Biochemist: The target is a head-tail adaptor protein from an Alphaproteobacteria bacterium: MTAFSRSVDSLFAKLGVAATFQPRIGMNRAVTLIPKRPDEIIGLRQSDISSEVTLFDLRINEVADPKADDVVIYQGEEYRIIGEPRRDIHRLIWTVEAVKR

The starting nanobody, numbered sequentially along its chain, is: QVQLVESGGGLVQAGDSLRLSCAASGLTFSNYDMGWFRQAPGREREFVASINGSGSSAYGTDSVKGRFAISRDNAKNTMYLQMNSLKPEDTAVYYCAALDSSSSSHEPDYWGQGTQVTVSS

In silico complex, binder last:
């Protein structure tokens, strides 16, 4: 286990929130995610309309291959993943963009 | 050799209940998250419900919440689906599926052969 792996474990233990990952094909399973506000990401586009873009950090050891149209169920609401999920340089975290359904 | 064998399907009327069973062999049952899927004629197989290895956490899709309850008995290597208030839309072949609890994949490792549930109006 690397120092980066332990740092990610600690981050998710402190900031993680229970959610459900619903793949388009496959089994729904419980995950721990970190929700992020769009303005916390460098290069983020502004939105001034009622539609919401939410960012979630997911653990790679819980979700190996998230894809567009997979669903995150967070706080009782369904969020559909859009675009291409981004992996961190250490291959420990997926960052996904999602919109409320 | 891993085997998942479903039973308990049949023909019933709308509003009836059925209990499906999935008997598992050839695996350490408590190491597997278990799930139910269903496939209606002409449709893609769809997820219905899942339960983690210990049975402490379960999930069912919105279409079945409040009507179906998934459970497991690890001493008997058996998973169950209690289906109440059945509707014609629930007509399908129901499949048992198993996925290693430690896996980061969400695609099941093993599938049963299925049991037919038919709900007439």
């Amino acid at each position: 286990m690397t120092a980066f792996s332990r740092s990610v474990d600690s981050l998710f233990a402190k900031l993680g929130v229970a959610a459900t990952f619903q793949p388009r094909i496959g089994m729904n399973r419980a995950v721990t995610l970190i929700p992020k506000r769009p303005d916390e990401i460098i290069g983020l586009r502004q939105s001034d309309i009622s539609s919401e873009v939410t960012l979630f950090d997911l653990r790679i050891n819980e979700v190996a291959d998230p894809k567009a149209d997979d669903v995150v169920i967070y706080q009782g609401e369904e969020y559909r993943i859009i675009g291409e999920p981004r992996r961190d340089i250490h291959r420990l975290i997926w960052t996904v963009e999602a919109v409320k359904r | 050799q891993v085997q998942l064998v479903e039973s308990g399907g049949g023909l019933v009327q709308a509003g009836d209940s059925l209990r499906l069973s999935c008997a598992a062999s050839g695996l350490t049952f408590s190491n597997y998250d278990m799930g139910w899927f269903r496939q209606a004629p002409g449709r893609e197989r769809e997820f219905v419900a899942s339960i983690n290895g210990s049975g402490s956490s379960a999930y069912g899709t919105d279409s079945v919440k409040g009507r179906f309850a998934i459970s497991r008995d690890n001493a008997k290597n058996t998973m169950y689906l209690q289906m109440n208030s059945l509707k014609p839309e629930d007509t399908a072949v129901y499949y048992c599926a198993a996925l290693d609890s430690s896996s980061s994949s969400h695609e099941p490792d093993y599938w049963g052969q299925g049991t037919q549930v038919t709900v007439s109006s």

How does it sit?

Structural biologist: Every structure and binding outcome here is a computer prediction, not a measurement. The nanobody gathers around target M27, N28 and R29. Its framework F37 and F47 lie against M27, its D33 forms a salt bridge with R29, and its CDR3 hydrogen-bonds to that arginine through the backbone.

Biochemist: What happens with S to D at nanobody position 50 and S to P at 105?

Structural biologist: Predicted affinity falls sharply. In CDR2, S50 touches target M27 and hydrogen-bonds to the N28 backbone, while the backbone of CDR3's S105 bonds to target R29. The mutant has no reliable pose, so a buried charge or a proline-distorted loop is only a guess.

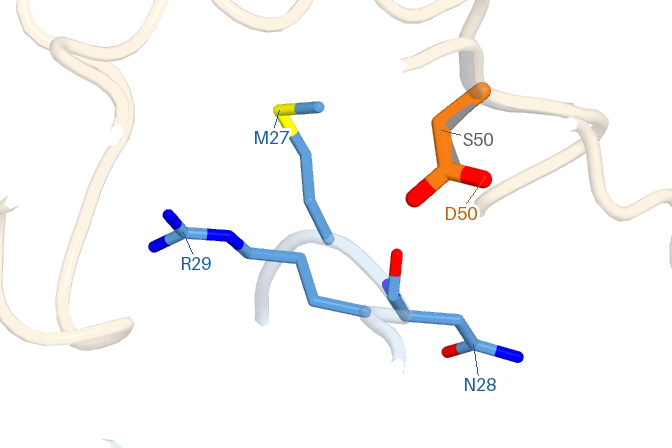
S to D at 50, overlaid on the earlier pose, with the old side chain gray, the new orange, and target M27, N28 and R29 blue. The close-ups each come from a single predicted structure, whose polar contacts are dashed; a bond that most other predictions lack is treated as absent in the text.

Biochemist: And G to V at 35 with Y to N at 59?

Structural biologist: Computed binding goes down, and placement is uncertain. G35 in CDR1 grazes target M27, and Y59 in CDR2 rests on target T20, N28 and I73. Asparagine may be too small to cover that patch.

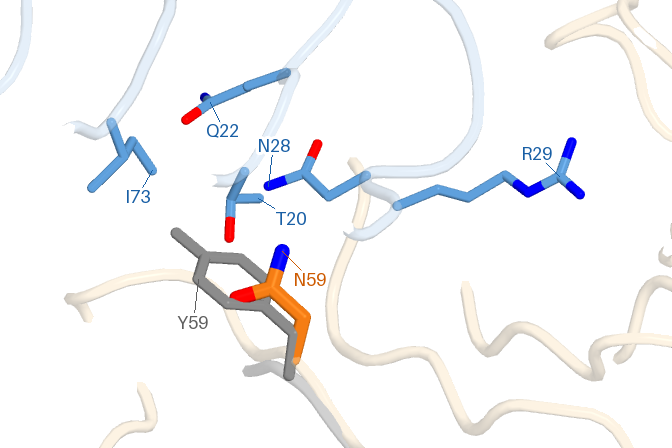
Y to N at 59, overlaid on the earlier pose near target T20, N28 and I73.

Biochemist: What about G to R at 35 and Y to W at 59?

Structural biologist: Predicted affinity is much lower, with no dependable pose. Arginine could force bulk and charge beside target M27, or tryptophan could fit poorly where tyrosine lay.

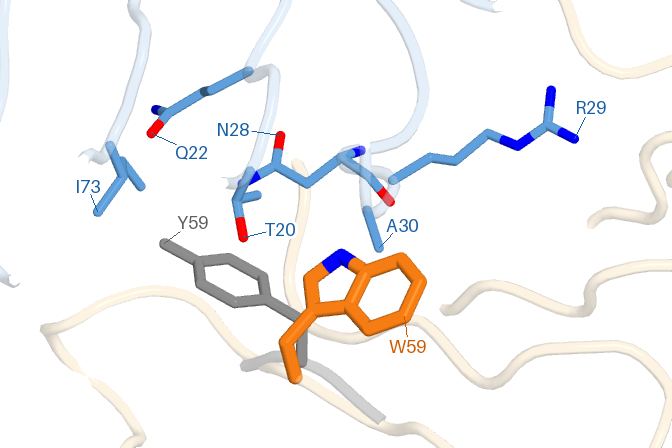
Y to W at 59, superimposed on the earlier pose beside target T20, N28 and I73.

Biochemist: D to Y at 33, together with Y to R at 59?

Structural biologist: That pair is predicted to be very harmful. No clear pose emerges, but CDR1 loses the charge that pairs with target R29, and the added arginine might repel that same residue.

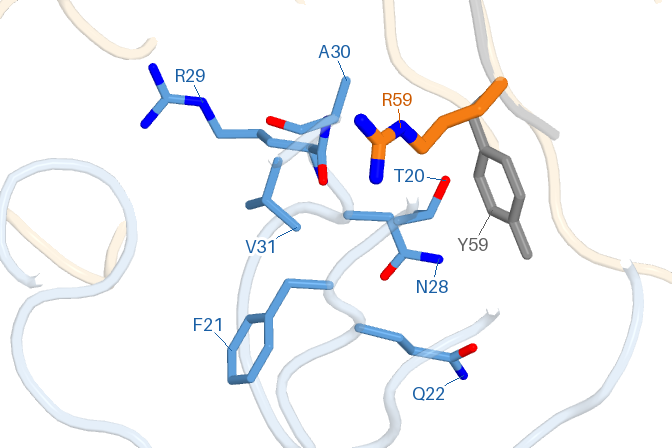
Y to R at 59, overlaid on the earlier pose near target T20, N28 and R29.

Biochemist: How about D to G at 33 and S to Y at 104?

Structural biologist: Computed binding drops steeply, leaving the pose unresolved. The salt-bridging side chain is gone again. CDR3's S104 nestles against target N61, E62 and A64, where a tyrosine ring may not fit.

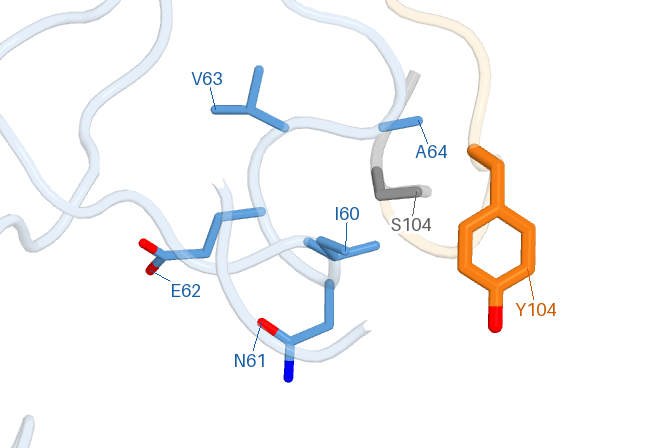
S to Y at 104, placed on the earlier pose beside target N61, E62 and A64.

Biochemist: G to Q at 35 with S to D at 101?

Structural biologist: Predicted affinity is far lower, without a trustworthy pose. CDR3's S101 bonds to target R29 through its backbone, so an acidic side chain need not add anything, and glutamine may crowd target M27.

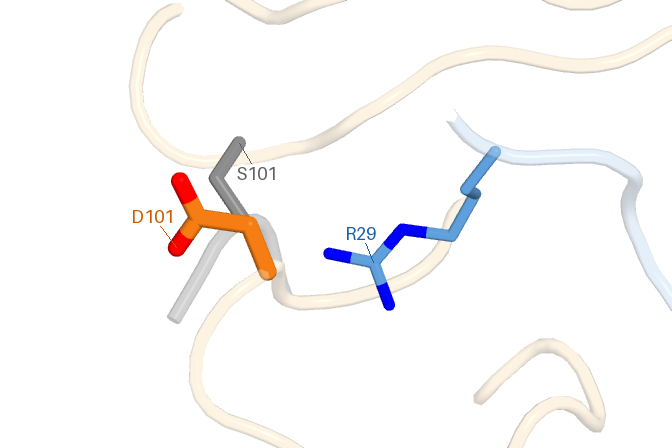
S to D at 101, overlaid on the earlier pose with target R29.

Biochemist: What of D to Q at 100 and S to A at 104?

Structural biologist: Predicted affinity rises, making this mutant the current lead. In CDR3, residue 100 still only brushes target R29. Alanine keeps serine's contacts with target N61, E62 and A64, including the backbone hydrogen bond to A64. These contacts don't explain the gain.

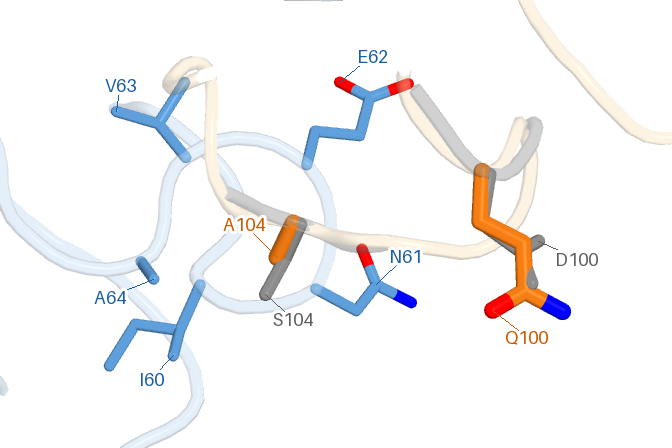
S to A at 104 and D to Q at 100, with target I60 through A64.

Biochemist: On that lead, G to L at 35 and H to Y at 106?

Structural biologist: Computed binding goes down heavily, and the mutant cannot be placed reliably. CDR3's H106 sits among target F21, P23 and R29, hydrogen-bonding to the backbones of M27 and E62. Tyrosine may overfill that niche, though leucine could also be responsible.

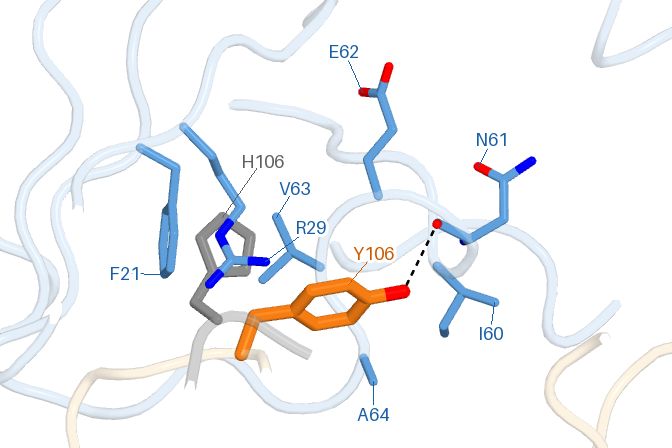
H to Y at 106, with target F21, R29 and E62.

Biochemist: Y to I at 59 plus L to F at 99?

Structural biologist: Together they are predicted to be very harmful. L99 in CDR3 leans on target M27 and R29, where phenylalanine might be too bulky, and isoleucine lacks tyrosine's flat ring. With no convincing pose, both explanations are tentative.

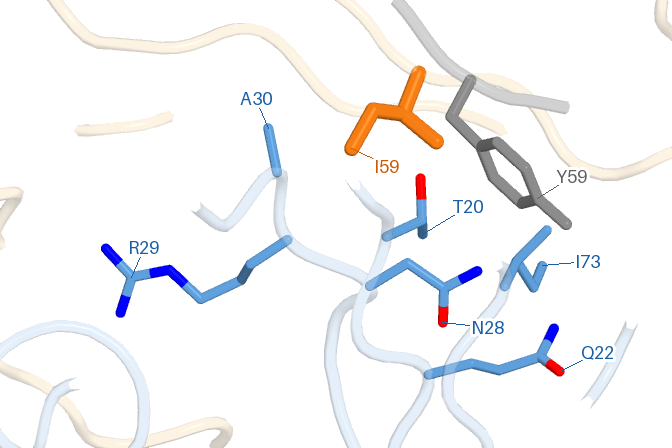
Y to I at 59, with target T20, N28 and I73.

Biochemist: And Y to R at 59 with L to P at 99?

Structural biologist: Predicted affinity falls a long way, and the nanobody sits differently. Residue 59 trades target N28 and I73 for Q22, M27 and a hydrogen bond to the G26 backbone. Residue 99 leaves target M27 and R29 for I25. The new contacts apparently cannot replace the old.

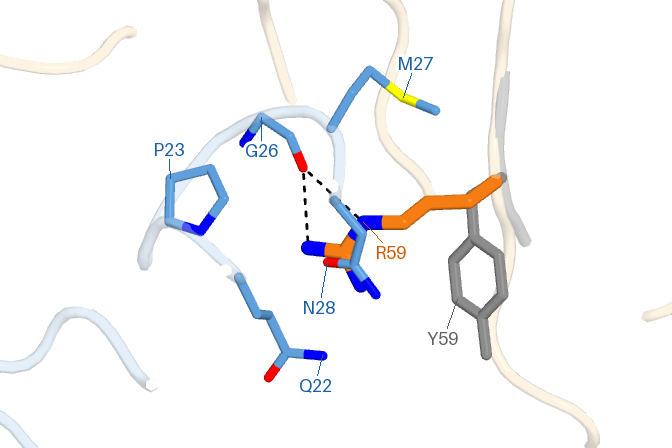
Y to R at 59 near target Q22, G26 and M27, with the old binder overlaid on the new pose.

Biochemist: What about L to I at 99 and E to K at 107?

Structural biologist: Computed binding goes up, and both substitutions join the current lead. Isoleucine keeps leucine's contacts with target M27 and R29, while CDR3's residue 107 still just skims target I25. Shape or charge might contribute, but the contacts don't say.

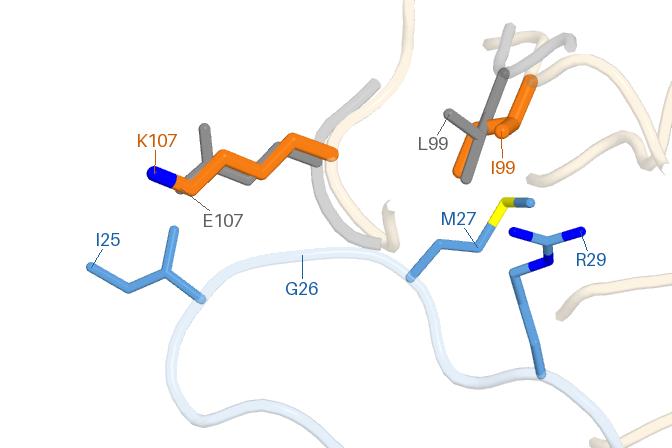
L to I at 99 and E to K at 107, with target I25, M27 and R29.

Biochemist: I to T at 99 with S to N at 103?

Structural biologist: Predicted affinity is much lower, with no settled pose. Threonine offers target M27 less hydrophobic surface, and asparagine might disturb the hydrogen bond from the CDR3 backbone at 103 to target R29.

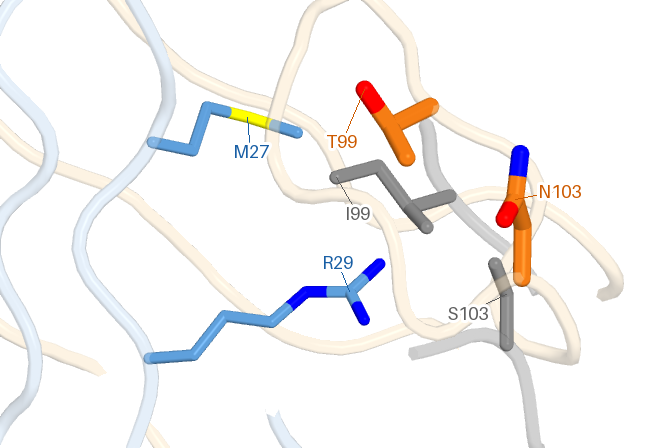
I to T at 99 and S to N at 103, with target M27 and R29.

Biochemist: Q to D at 100 and A to S at 104, restoring the starting residues?

Structural biologist: Computed binding goes down. Serine keeps alanine's contacts, and D100 even gains a backbone hydrogen bond to target R29, so the contacts don't account for it. The preference for glutamine with alanine recurs, but neither is tested alone.

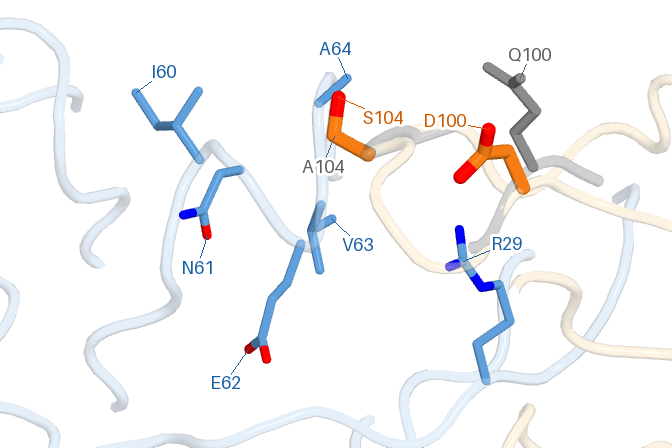
A to S at 104 and Q to D at 100, with target R29 and I60 through A64.

Biochemist: How about M to L at 34 and S to W at 57?

Structural biologist: This pair is predicted to be helpful and enters the current lead. In CDR2, serine hardly reaches target A30, whereas tryptophan spreads over T20, R29 and A30. CDR1's residue 34 stays marginal to target M27. The broad ring plausibly explains the gain, though leucine may contribute.

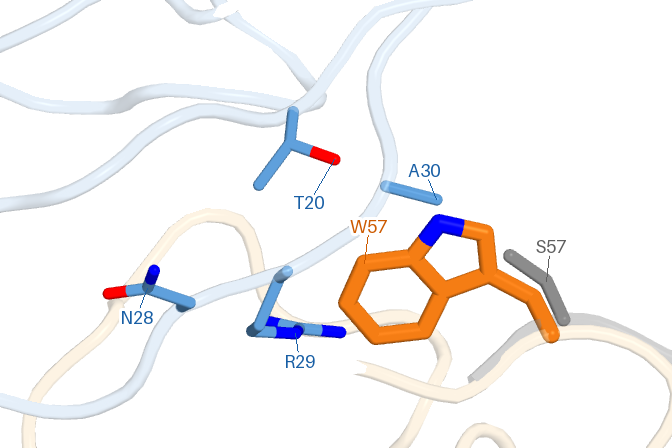
S to W at 57, with target T20, R29 and A30.

Biochemist: W to T at 57 with A to R at 104?

Structural biologist: Predicted affinity falls steeply, and the pose becomes uncertain. Threonine probably cannot match tryptophan's coverage, and arginine may be too large to sit against target N61 through A64, despite the acidic E62.

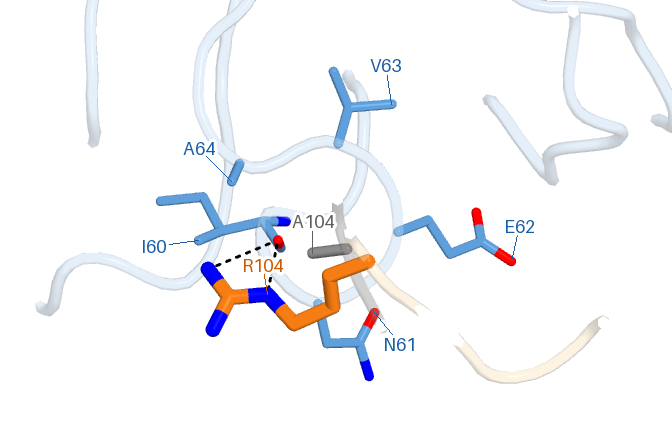
A to R at 104, with target I60 through A64.

Biochemist: K to L at 107 and P to N at 108?

Structural biologist: Computed binding goes far down, with no reliable placement. K107 scarcely meets target I25 and P108 has no consistent partner, so direct contacts explain little. Perhaps these residues support the shape of CDR3.

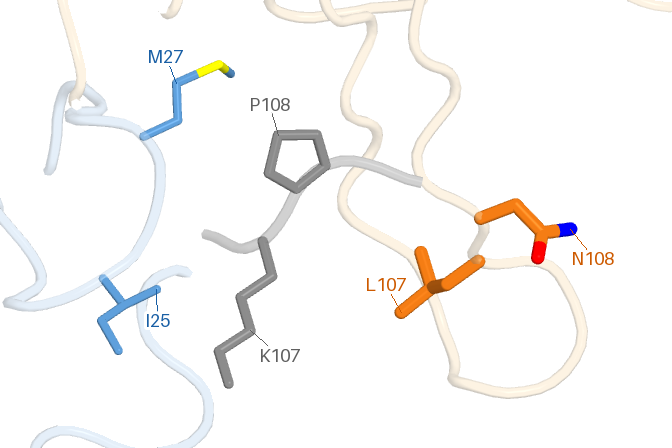
K to L at 107 and P to N at 108, overlaid on the earlier pose near target I25 and M27.

Biochemist: Which design comes out best overall?

Structural biologist: The one carrying L34, W57, I99, Q100, A104 and K107. Its predicted affinity is far higher than the starting design's, and its interface is modelled with confidence: QVQLVESGGGLVQAGDSLRLSCAASGLTFSNYDLGWFRQAPGREREFVASINGSGSWAYGTDSVKGRFAISRDNAKNTMYLQMNSLKPEDTAVYYCAAIQSSSASHKPDYWGQGTQVTVSS

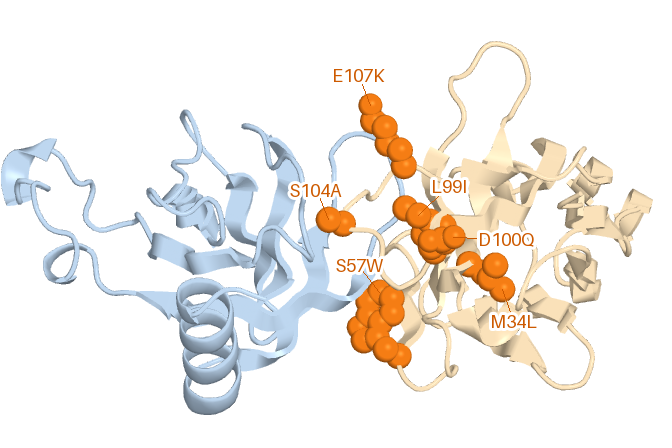
The whole final complex, with the target pale blue, the binder pale orange and the side chains that differ from the start as orange spheres.

Biochemist: So what does this target want from a binder?

Structural biologist: The predictions favor enclosing target M27 and R29. The methionine meets hydrophobic binder residues F37, F47 and I99, plus the small S50. The arginine meets the acidic D33 and the CDR3 backbone at 100, 101, 103 and 105. Around that core, the predictions favor a binder with broad rings at W57 and Y59, a small alanine at 104, and histidine at 106.

They argue against enlarging the binder's G35, removing the acid at 33, replacing Y59, putting bulk at 104, using aromatic, polar or proline residues at 99, or disturbing CDR3 around H106 and P108. Because every mutant carries two substitutions, each single-position preference remains an inference.